Nanobody design against spore germination protein GerPD

A tyrosine on a strand of the spore germination protein GerPD, from Sporosarcina, is the lone aromatic residue in a site otherwise made of aliphatic and small polar residues. The binder is a 118-residue nanobody. All structures and binding outcomes here are computed predictions, and none has been measured.

Target sequence, possibly one domain of the protein: MSNTTRPGRNDAPICELLMNLPPLTALTEVVVDGIPFAVTSFININSDTNLAYFLSTVGTTLIVDCDSLSQVSF

Starting nanobody: EVQLQESGGGLVQAGGSLRLSCAASGSISGFPLSGWYRQAPGKQREVVAVIMSDGSTSYVDSVKGRFTISRDNAKNTVYLQMNSLKPEDTAVYYCNVLDDGRDPYEEWGKGTLVTVSS

Structure prediction before any mutation:
């Protein structure tokens, strides 16, 4: 479950994490709207659109709204 | 729909250089992210270098200082200059461009083979 509605807390902590994460950082998994996806890399995030880009373990790119991410595993 | 064609691969001795080209069939100026990827036999595809529409670049640690990605929007081409090549750089290299939305036609090209002999 997301922490998106608590008073006095950052409502987009995963977006902030990704905006400070070096591009091309190795990852193992991301969780999008409660569904886990196996990935190998964080590619980058576009801060103008909040779209995050990942490379999946099957060689496809995964493009997600970072607000839909609840977990990123290294 | 933009189609991409990789070229410039070949056989080169360790310490040598190659320049890869990724020619697009149409405009790439609207794509915020362009990148080079590689896949060695029996391994997962990995991201090598990316260039954002604002010109910023990022590299995987194993190629940093040796490879340079660049983008020429007027020619609809993305380049990868590879210097100081090592045998571990041997792979098929692929390029891709990613837009701000999900594209159901995300297709990889045939790639271009780079073989680095010791």
């Amino acid at each position: 479950m997301s922490n998106t509605t608590r008073p006095g807390r950052n409502d987009a902590p995963i977006c902030e994490l990704l905006m400070n994460l070096p591009p091309l950082t190795a990852l193992t998994e991301v969780v999008v709207d409660g569904i886990p996806f196996a990935v190998t890399s964080f590619i980058n995030i576009n801060s103008d659109t909040n779209l995050a880009y990942f490379l999946s373990t099957v060689g496809t790119t995964l493009i997600v709204d970072c607000d839909s991410l609840s977990q990123v595993s290294f | 729909e933009v189609q991409l064609q990789e070229s410039g691969g070949g056989l080169v001795q360790a310490g040598g250089s190659l320049r890869l080209s990724c020619a697009a069939s149409g405009s790439i100026s609207g794509f915020p992210l362009s990148g080079w990827y590689r896949q060695a036999p029996g391994k997962q595809r990995e991201v090598v270098a990316v260039i954002m529409s604002d010109g910023s670049t990022s590299y995987v640690d194993s190629v940093k200082g040796r490879f340079t990605i660049s983008r020429d929007n007027a020619k609809n081409t993305v380049y990868l200059q590879m210097n100081s090549l090592k045998p571990e750089d041997t792979a098929v290299y692929y390029c891709n461009v990613l837009d701000d939305g999900r594209d159901p036609y995300e297709e990889w090209g045939k790639g271009t083979l780079v073989t680095v002999s010791s």

Numbering is sequential along each chain and follows no antibody scheme. In the starting model, the target's tyrosine, Y53, meets CDR1 and CDR3 of the binder. Target loop residues P23 and L24 lie against CDR2, while the binder's framework reaches target L55 and G59. Every mutation is in the binder, and each variant is built on and compared with the best design so far.

The first variant is N96R, at a CDR3 asparagine that only grazes target T61. It is expected to reduce affinity. The arginine gets no better hold on T61, and although binder W108 gains contact with target G59, hydrogen bonds from binder R45 to the G59 backbone and from the binder D99 backbone to target Y53 disappear. The longer side chain may unsettle its neighbors.

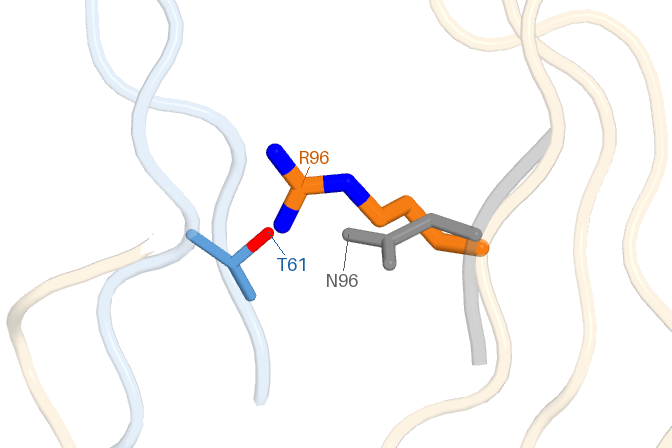
N96R beside target T61, with the old side chain gray, the new one orange and target residues blue. Throughout, dashed lines are the polar contacts of just the one model drawn; some don't hold up in repeat predictions, and the text doesn't count them.

E106R reverses the charge of a CDR3 glutamate that rests against target T61 and hydrogen-bonds to its side chain and backbone. Affinity is expected to stay about the same, so the glutamate is kept. The arginine makes no lasting contact with the target, which suggests that those bonds contribute little overall, perhaps because water can replace them.

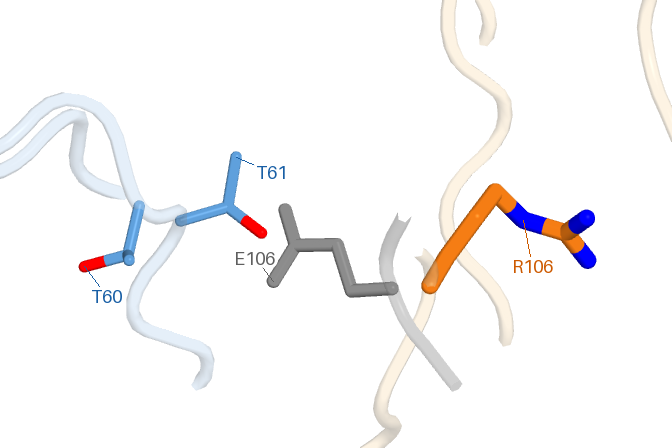
E106R with target T60 and T61.

In CDR1, L33I alters a leucine lying against target I43 and Y53. This mutation is expected to enhance affinity and becomes part of the best design so far. Isoleucine keeps both contacts and reaches target N44, which binder M52 releases. Binder D100 also gains a hydrogen bond to Y53, and binder R45 settles against target G59. A side chain that branches nearer the backbone may fit this patch better.

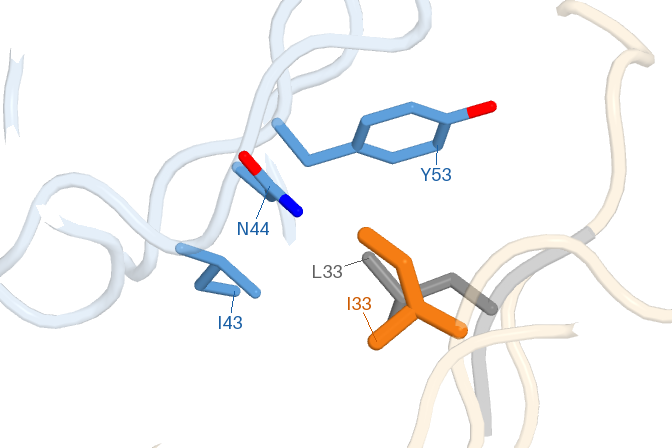
L33I with target I43, N44 and Y53.

L98A and E106Y come together in CDR3, where the leucine touches target I43, Y53 and T61, and the glutamate touches target T60 and bonds to T61. The pair is expected to reduce affinity sharply. No reliable complex emerges, so there are no new contacts to read. Since position 106 tolerated arginine, the lost hydrophobic bulk at 98 is the likelier cause, though the tyrosine cannot be excluded.

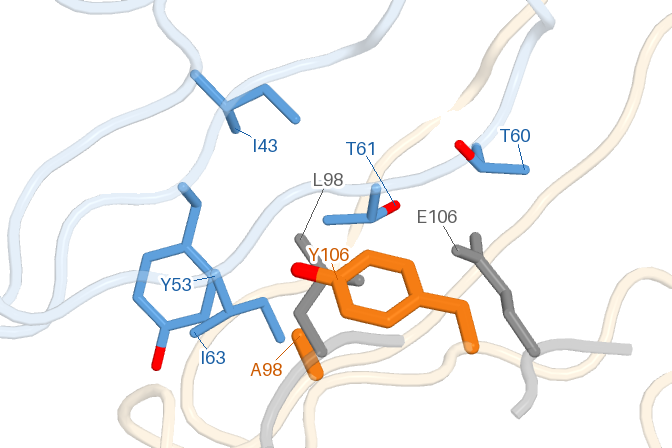
E106Y and L98A laid onto the earlier design's pose, with target I43, Y53, T60, T61 and I63.

The next variant combines D99N and G101L. Binder D99 bonds to target Y53 through its backbone, and G101 brushes target I63. Little change in affinity is expected, and neither mutation is kept. Asparagine preserves the backbone bond, which needs no particular side chain. The leucine only skims target L51 and I63, apparently burying too little surface to matter.

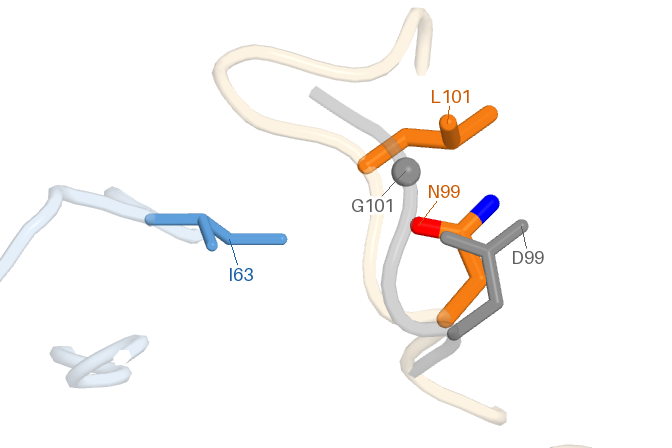
D99N and G101L with target I63.

L98M puts a flexible, unbranched side chain in place of the leucine that meets target I43, Y53 and T61. A large reduction in affinity is expected. Methionine touches the same residues, so the contacts alone do not explain the result. Hydrophobicity seems insufficient here, and exact shape may matter.

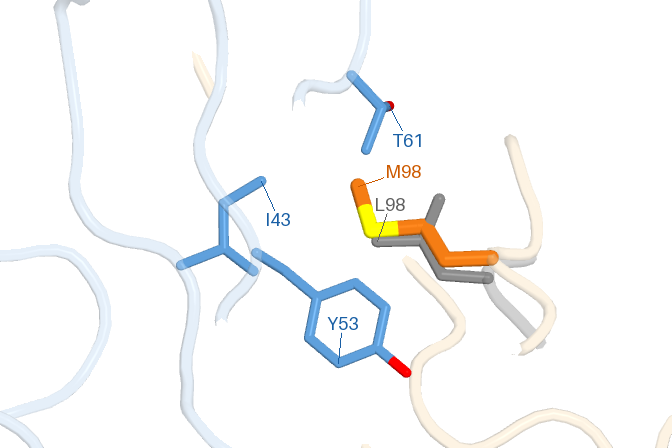
L98M with target I43, Y53 and T61.

D99W replaces the aspartate whose backbone bonds to target Y53. It is expected to leave affinity roughly unchanged and is not carried forward. The backbone bond is lost and the tryptophan makes only glancing contact with target I63, suggesting that its ring stays largely outside the interface.

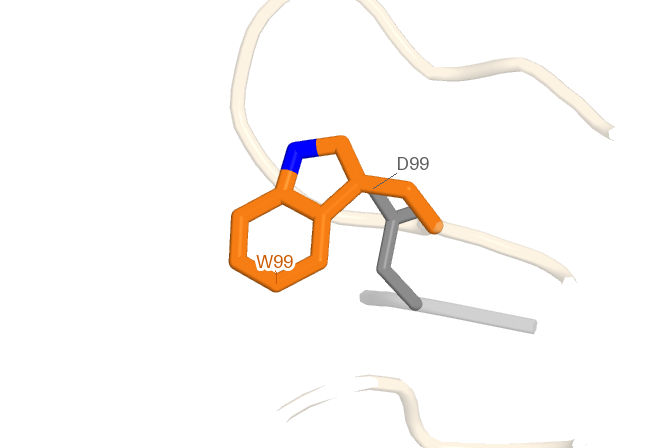
D99W, with no target residue near enough to be drawn.

L98Y and D99E alter both the leucine against target I43, Y53 and T61 and its backbone-bonded neighbor. Together they are expected to reduce affinity greatly. The prediction settles on no dependable binding arrangement. Position 99 has accepted very different side chains, so crowding by the tyrosine at 98 is the more plausible cause, although the two are not separated.

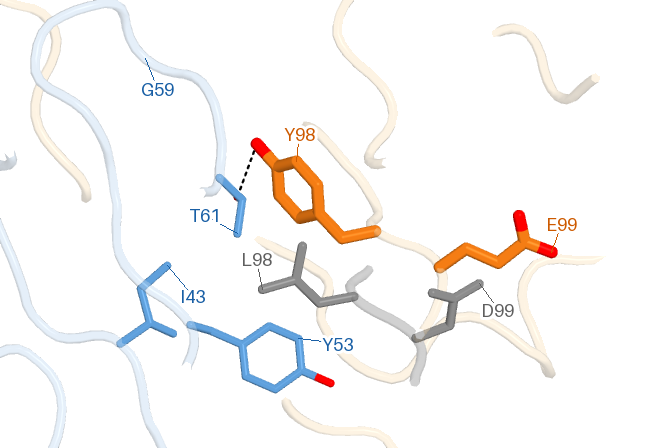
L98Y and D99E with target I43, Y53, G59 and T61.

Another variant carries F31Y, D99G, D100F and R102S. Binder F31 has no regular target contact, D99 and D100 bond to target Y53, D100 also touches target L51, and R102 lies against target D65. Expected affinity hardly moves, and the set is left behind. Glycine keeps the backbone bond, phenylalanine meets target T49, and Y31 and S102 stay clear of the target. Binder V47 and Y105 gain contacts while I33, E106 and W108 lose some, so the effects may cancel.

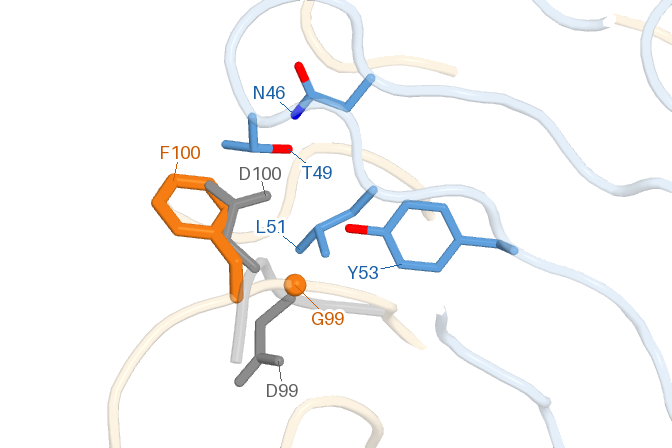
D100F and D99G with target N46, T49, L51 and Y53.

I33V and D99G shrink the isoleucine touching target I43, N44 and Y53 and the aspartate whose backbone bonds to Y53. The combination is expected to enhance affinity, and both mutations are carried forward. Valine touches only Y53 and glycine retains the backbone bond. Binder Y37 and V50 now reach I43 and M52 regains N44, although D100 loses its bond to Y53. Smaller residues may let the surfaces settle together, but neither mutation can be credited alone.

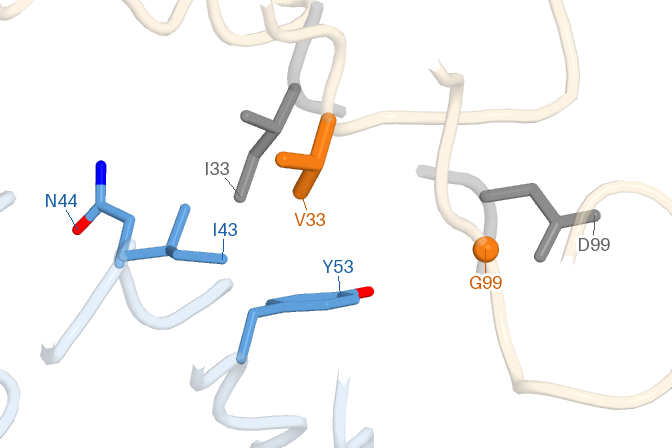
I33V and D99G with target I43, N44 and Y53.

N96S, L98S, D100S and G101M rework CDR3. The leucine now lies against target Y53, T61 and I63, while the other residues lightly touch T61 (N96), L51 and I63 (D100), or I63 (G101). Affinity is expected to fall steeply, and the model cannot place the binder with confidence. A small polar serine at 98 would strip hydrophobic cover from Y53, a reasonable suspect among the four mutations.

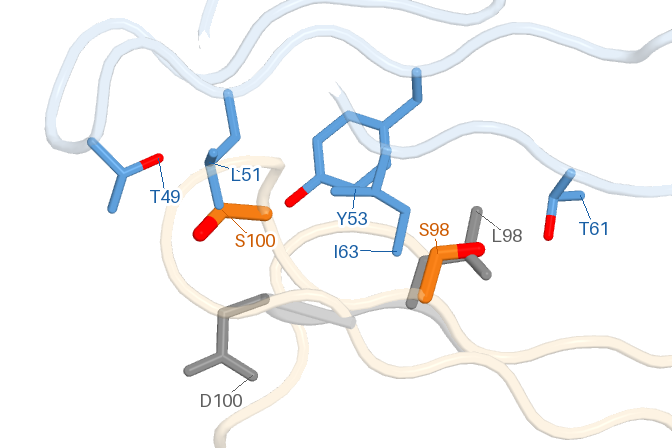
L98S and D100S laid onto the earlier design's pose, with target T49, L51, Y53, T61 and I63.

V33L and G99S change the valine beside target Y53 and the glycine bonded to it. This variant is expected to reduce affinity by a wide margin. Leucine touches target I43 and Y53, and serine keeps the backbone bond. Binder W108 loses its hold on target G59 and T61, while E106 gains contacts with T61. The result agrees with the earlier preference for branching near the backbone at 33, though serine may also restrict the CDR3 loop.

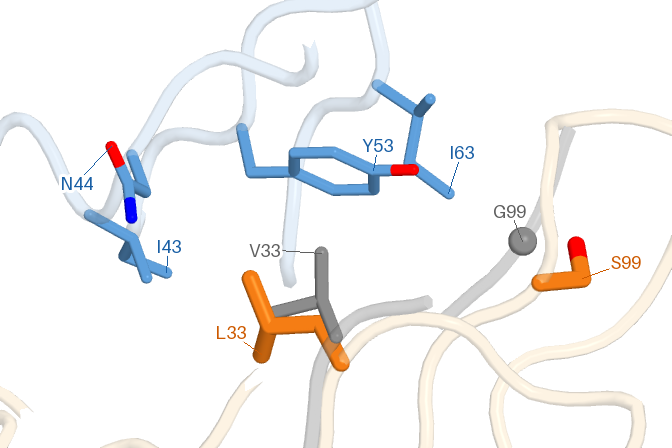
V33L and G99S with target I43, N44, Y53 and I63.

P32D replaces a CDR1 proline in faint contact with target N46 and Y53. No appreciable change in affinity is expected, so the best design so far stands. The aspartate fits against both residues and hydrogen-bonds to them, as suits a carboxylate near an amide and a hydroxyl. The cost of shedding its water may offset those bonds. Contacts with target I43 also shift from binder Y37 and V50 to V33 and L98.

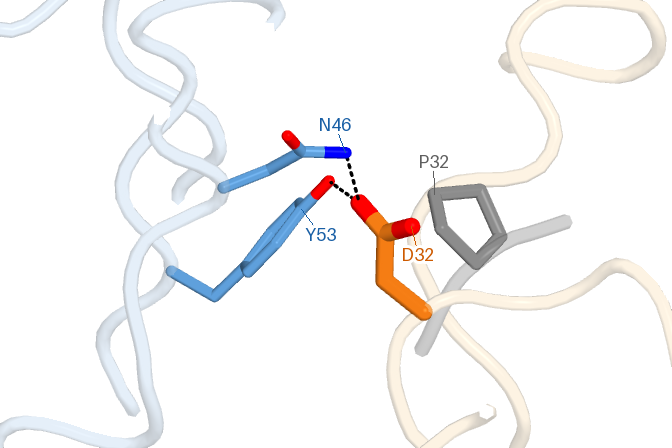
P32D with target N46 and Y53.

S58A removes the hydroxyl from a CDR2 serine next to target P23 and L24. The mutation is expected to reduce affinity. Alanine keeps both contacts, while binder V50 loses touch with target I43. The hydroxyl may help hold the binder's local shape, but the contacts offer no clear explanation.

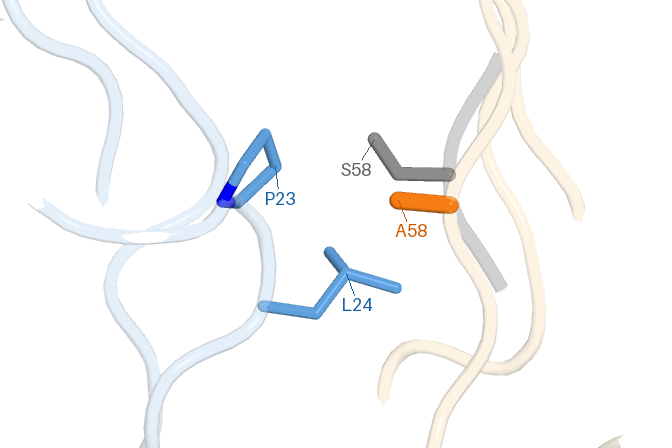
S58A with target P23 and L24.

L98I moves the branch point of the side chain lying against target Y53, T61 and I63. It is expected to reduce affinity substantially. Isoleucine reaches the same residues, but hydrogen bonds from the binder G99 backbone to Y53 and from binder Q44 to the target T57 backbone are lost, as is the contact of binder V50 with target I43. In this setting, the new branch may displace the CDR3 backbone.

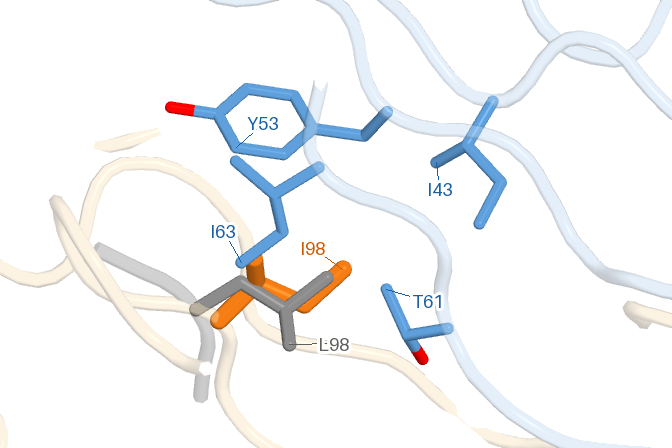
L98I with target I43, Y53, T61 and I63.

P32D and L98I are next combined with D100Q and Y105W. Beforehand, P32 grazes target N46 and Y53, L98 meets target Y53, T61 and I63, D100 brushes target L51 and I63, and Y105 makes no consistent contact. The set is expected to enhance affinity, and all four mutations are adopted. D32 bonds to N46 and Y53, I98 touches Y53 and T61, and binder P104 now reaches I63. Neither Q100 nor W105 holds the target. Since P32D alone was neutral and L98I alone costly, the gain appears to depend on the combination, perhaps through a reshaped CDR3.

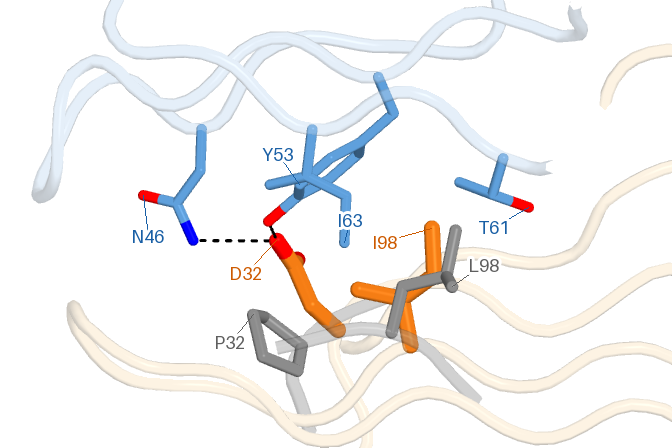
L98I and P32D with target N46, Y53, T61 and I63.

V50Y and G101V enlarge a CDR2 valine against target L24 and a CDR3 glycine just within reach of target T49 and L51. A severe reduction in affinity is expected, and no credible complex is modelled. Tyrosine may be too large for the space beside L24, or valine may deny CDR3 a bend that it needs.

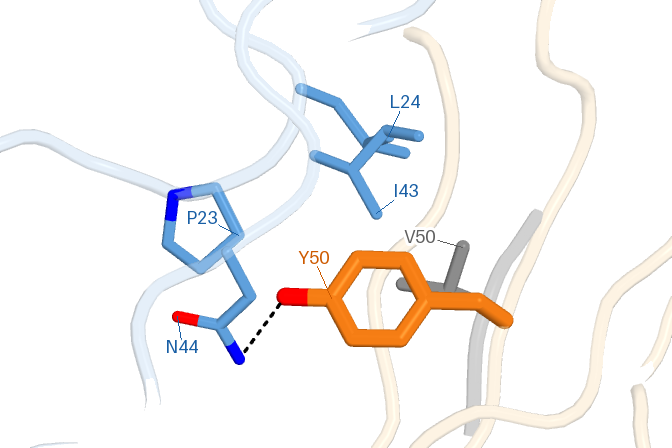
V50Y with target P23, L24, I43 and N44.

The best design overall carries P32D, L33V, L98I, D99G, D100Q and Y105W relative to the start. It is expected to enhance affinity greatly over the starting nanobody, and its interface is predicted with confidence.

Final nanobody: EVQLQESGGGLVQAGGSLRLSCAASGSISGFDVSGWYRQAPGKQREVVAVIMSDGSTSYVDSVKGRFTISRDNAKNTVYLQMNSLKPEDTAVYYCNVIGQGRDPWEEWGKGTLVTVSS

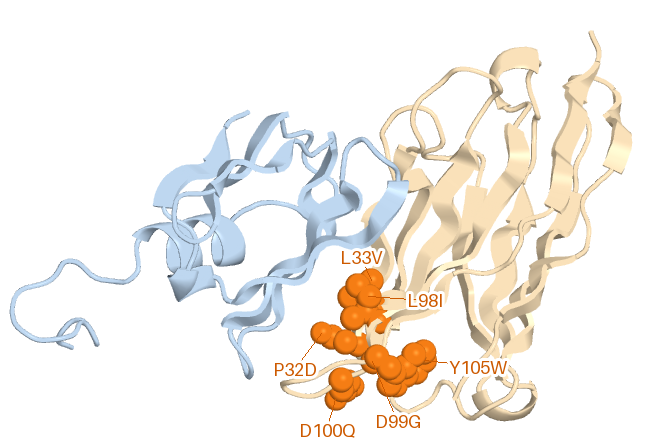
The final complex, with the target pale blue, the binder pale orange and side chains that differ from the start as orange spheres.

The predictions favor close-fitting aliphatic side chains around target Y53. At binder position 33, they prefer isoleucine or valine to leucine, with valine tested alongside G99. Position 98, against target Y53 and T61, appears the most demanding. It takes leucine, or isoleucine in the company of D32, Q100 and W105, while every variant with alanine, serine, methionine or tyrosine there fares far worse. Aspartate at 32 complements target N46 and Y53, though it brings no predicted gain alone.

Around that center, binder Y37, V47, V50, M52 and W108 provide hydrophobic cover for target P23, L24, I43 and L55, and binder R45 bonds to the target G59 backbone. The predictions favor keeping serine at 58 and avoiding both arginine at 96 and the pairing of tyrosine at 50 with valine at 101. Positions 99 and 106 seem more forgiving. For this target, the modelled fit of the central side chains appears to matter more than added bulk or extra hydrogen bonds.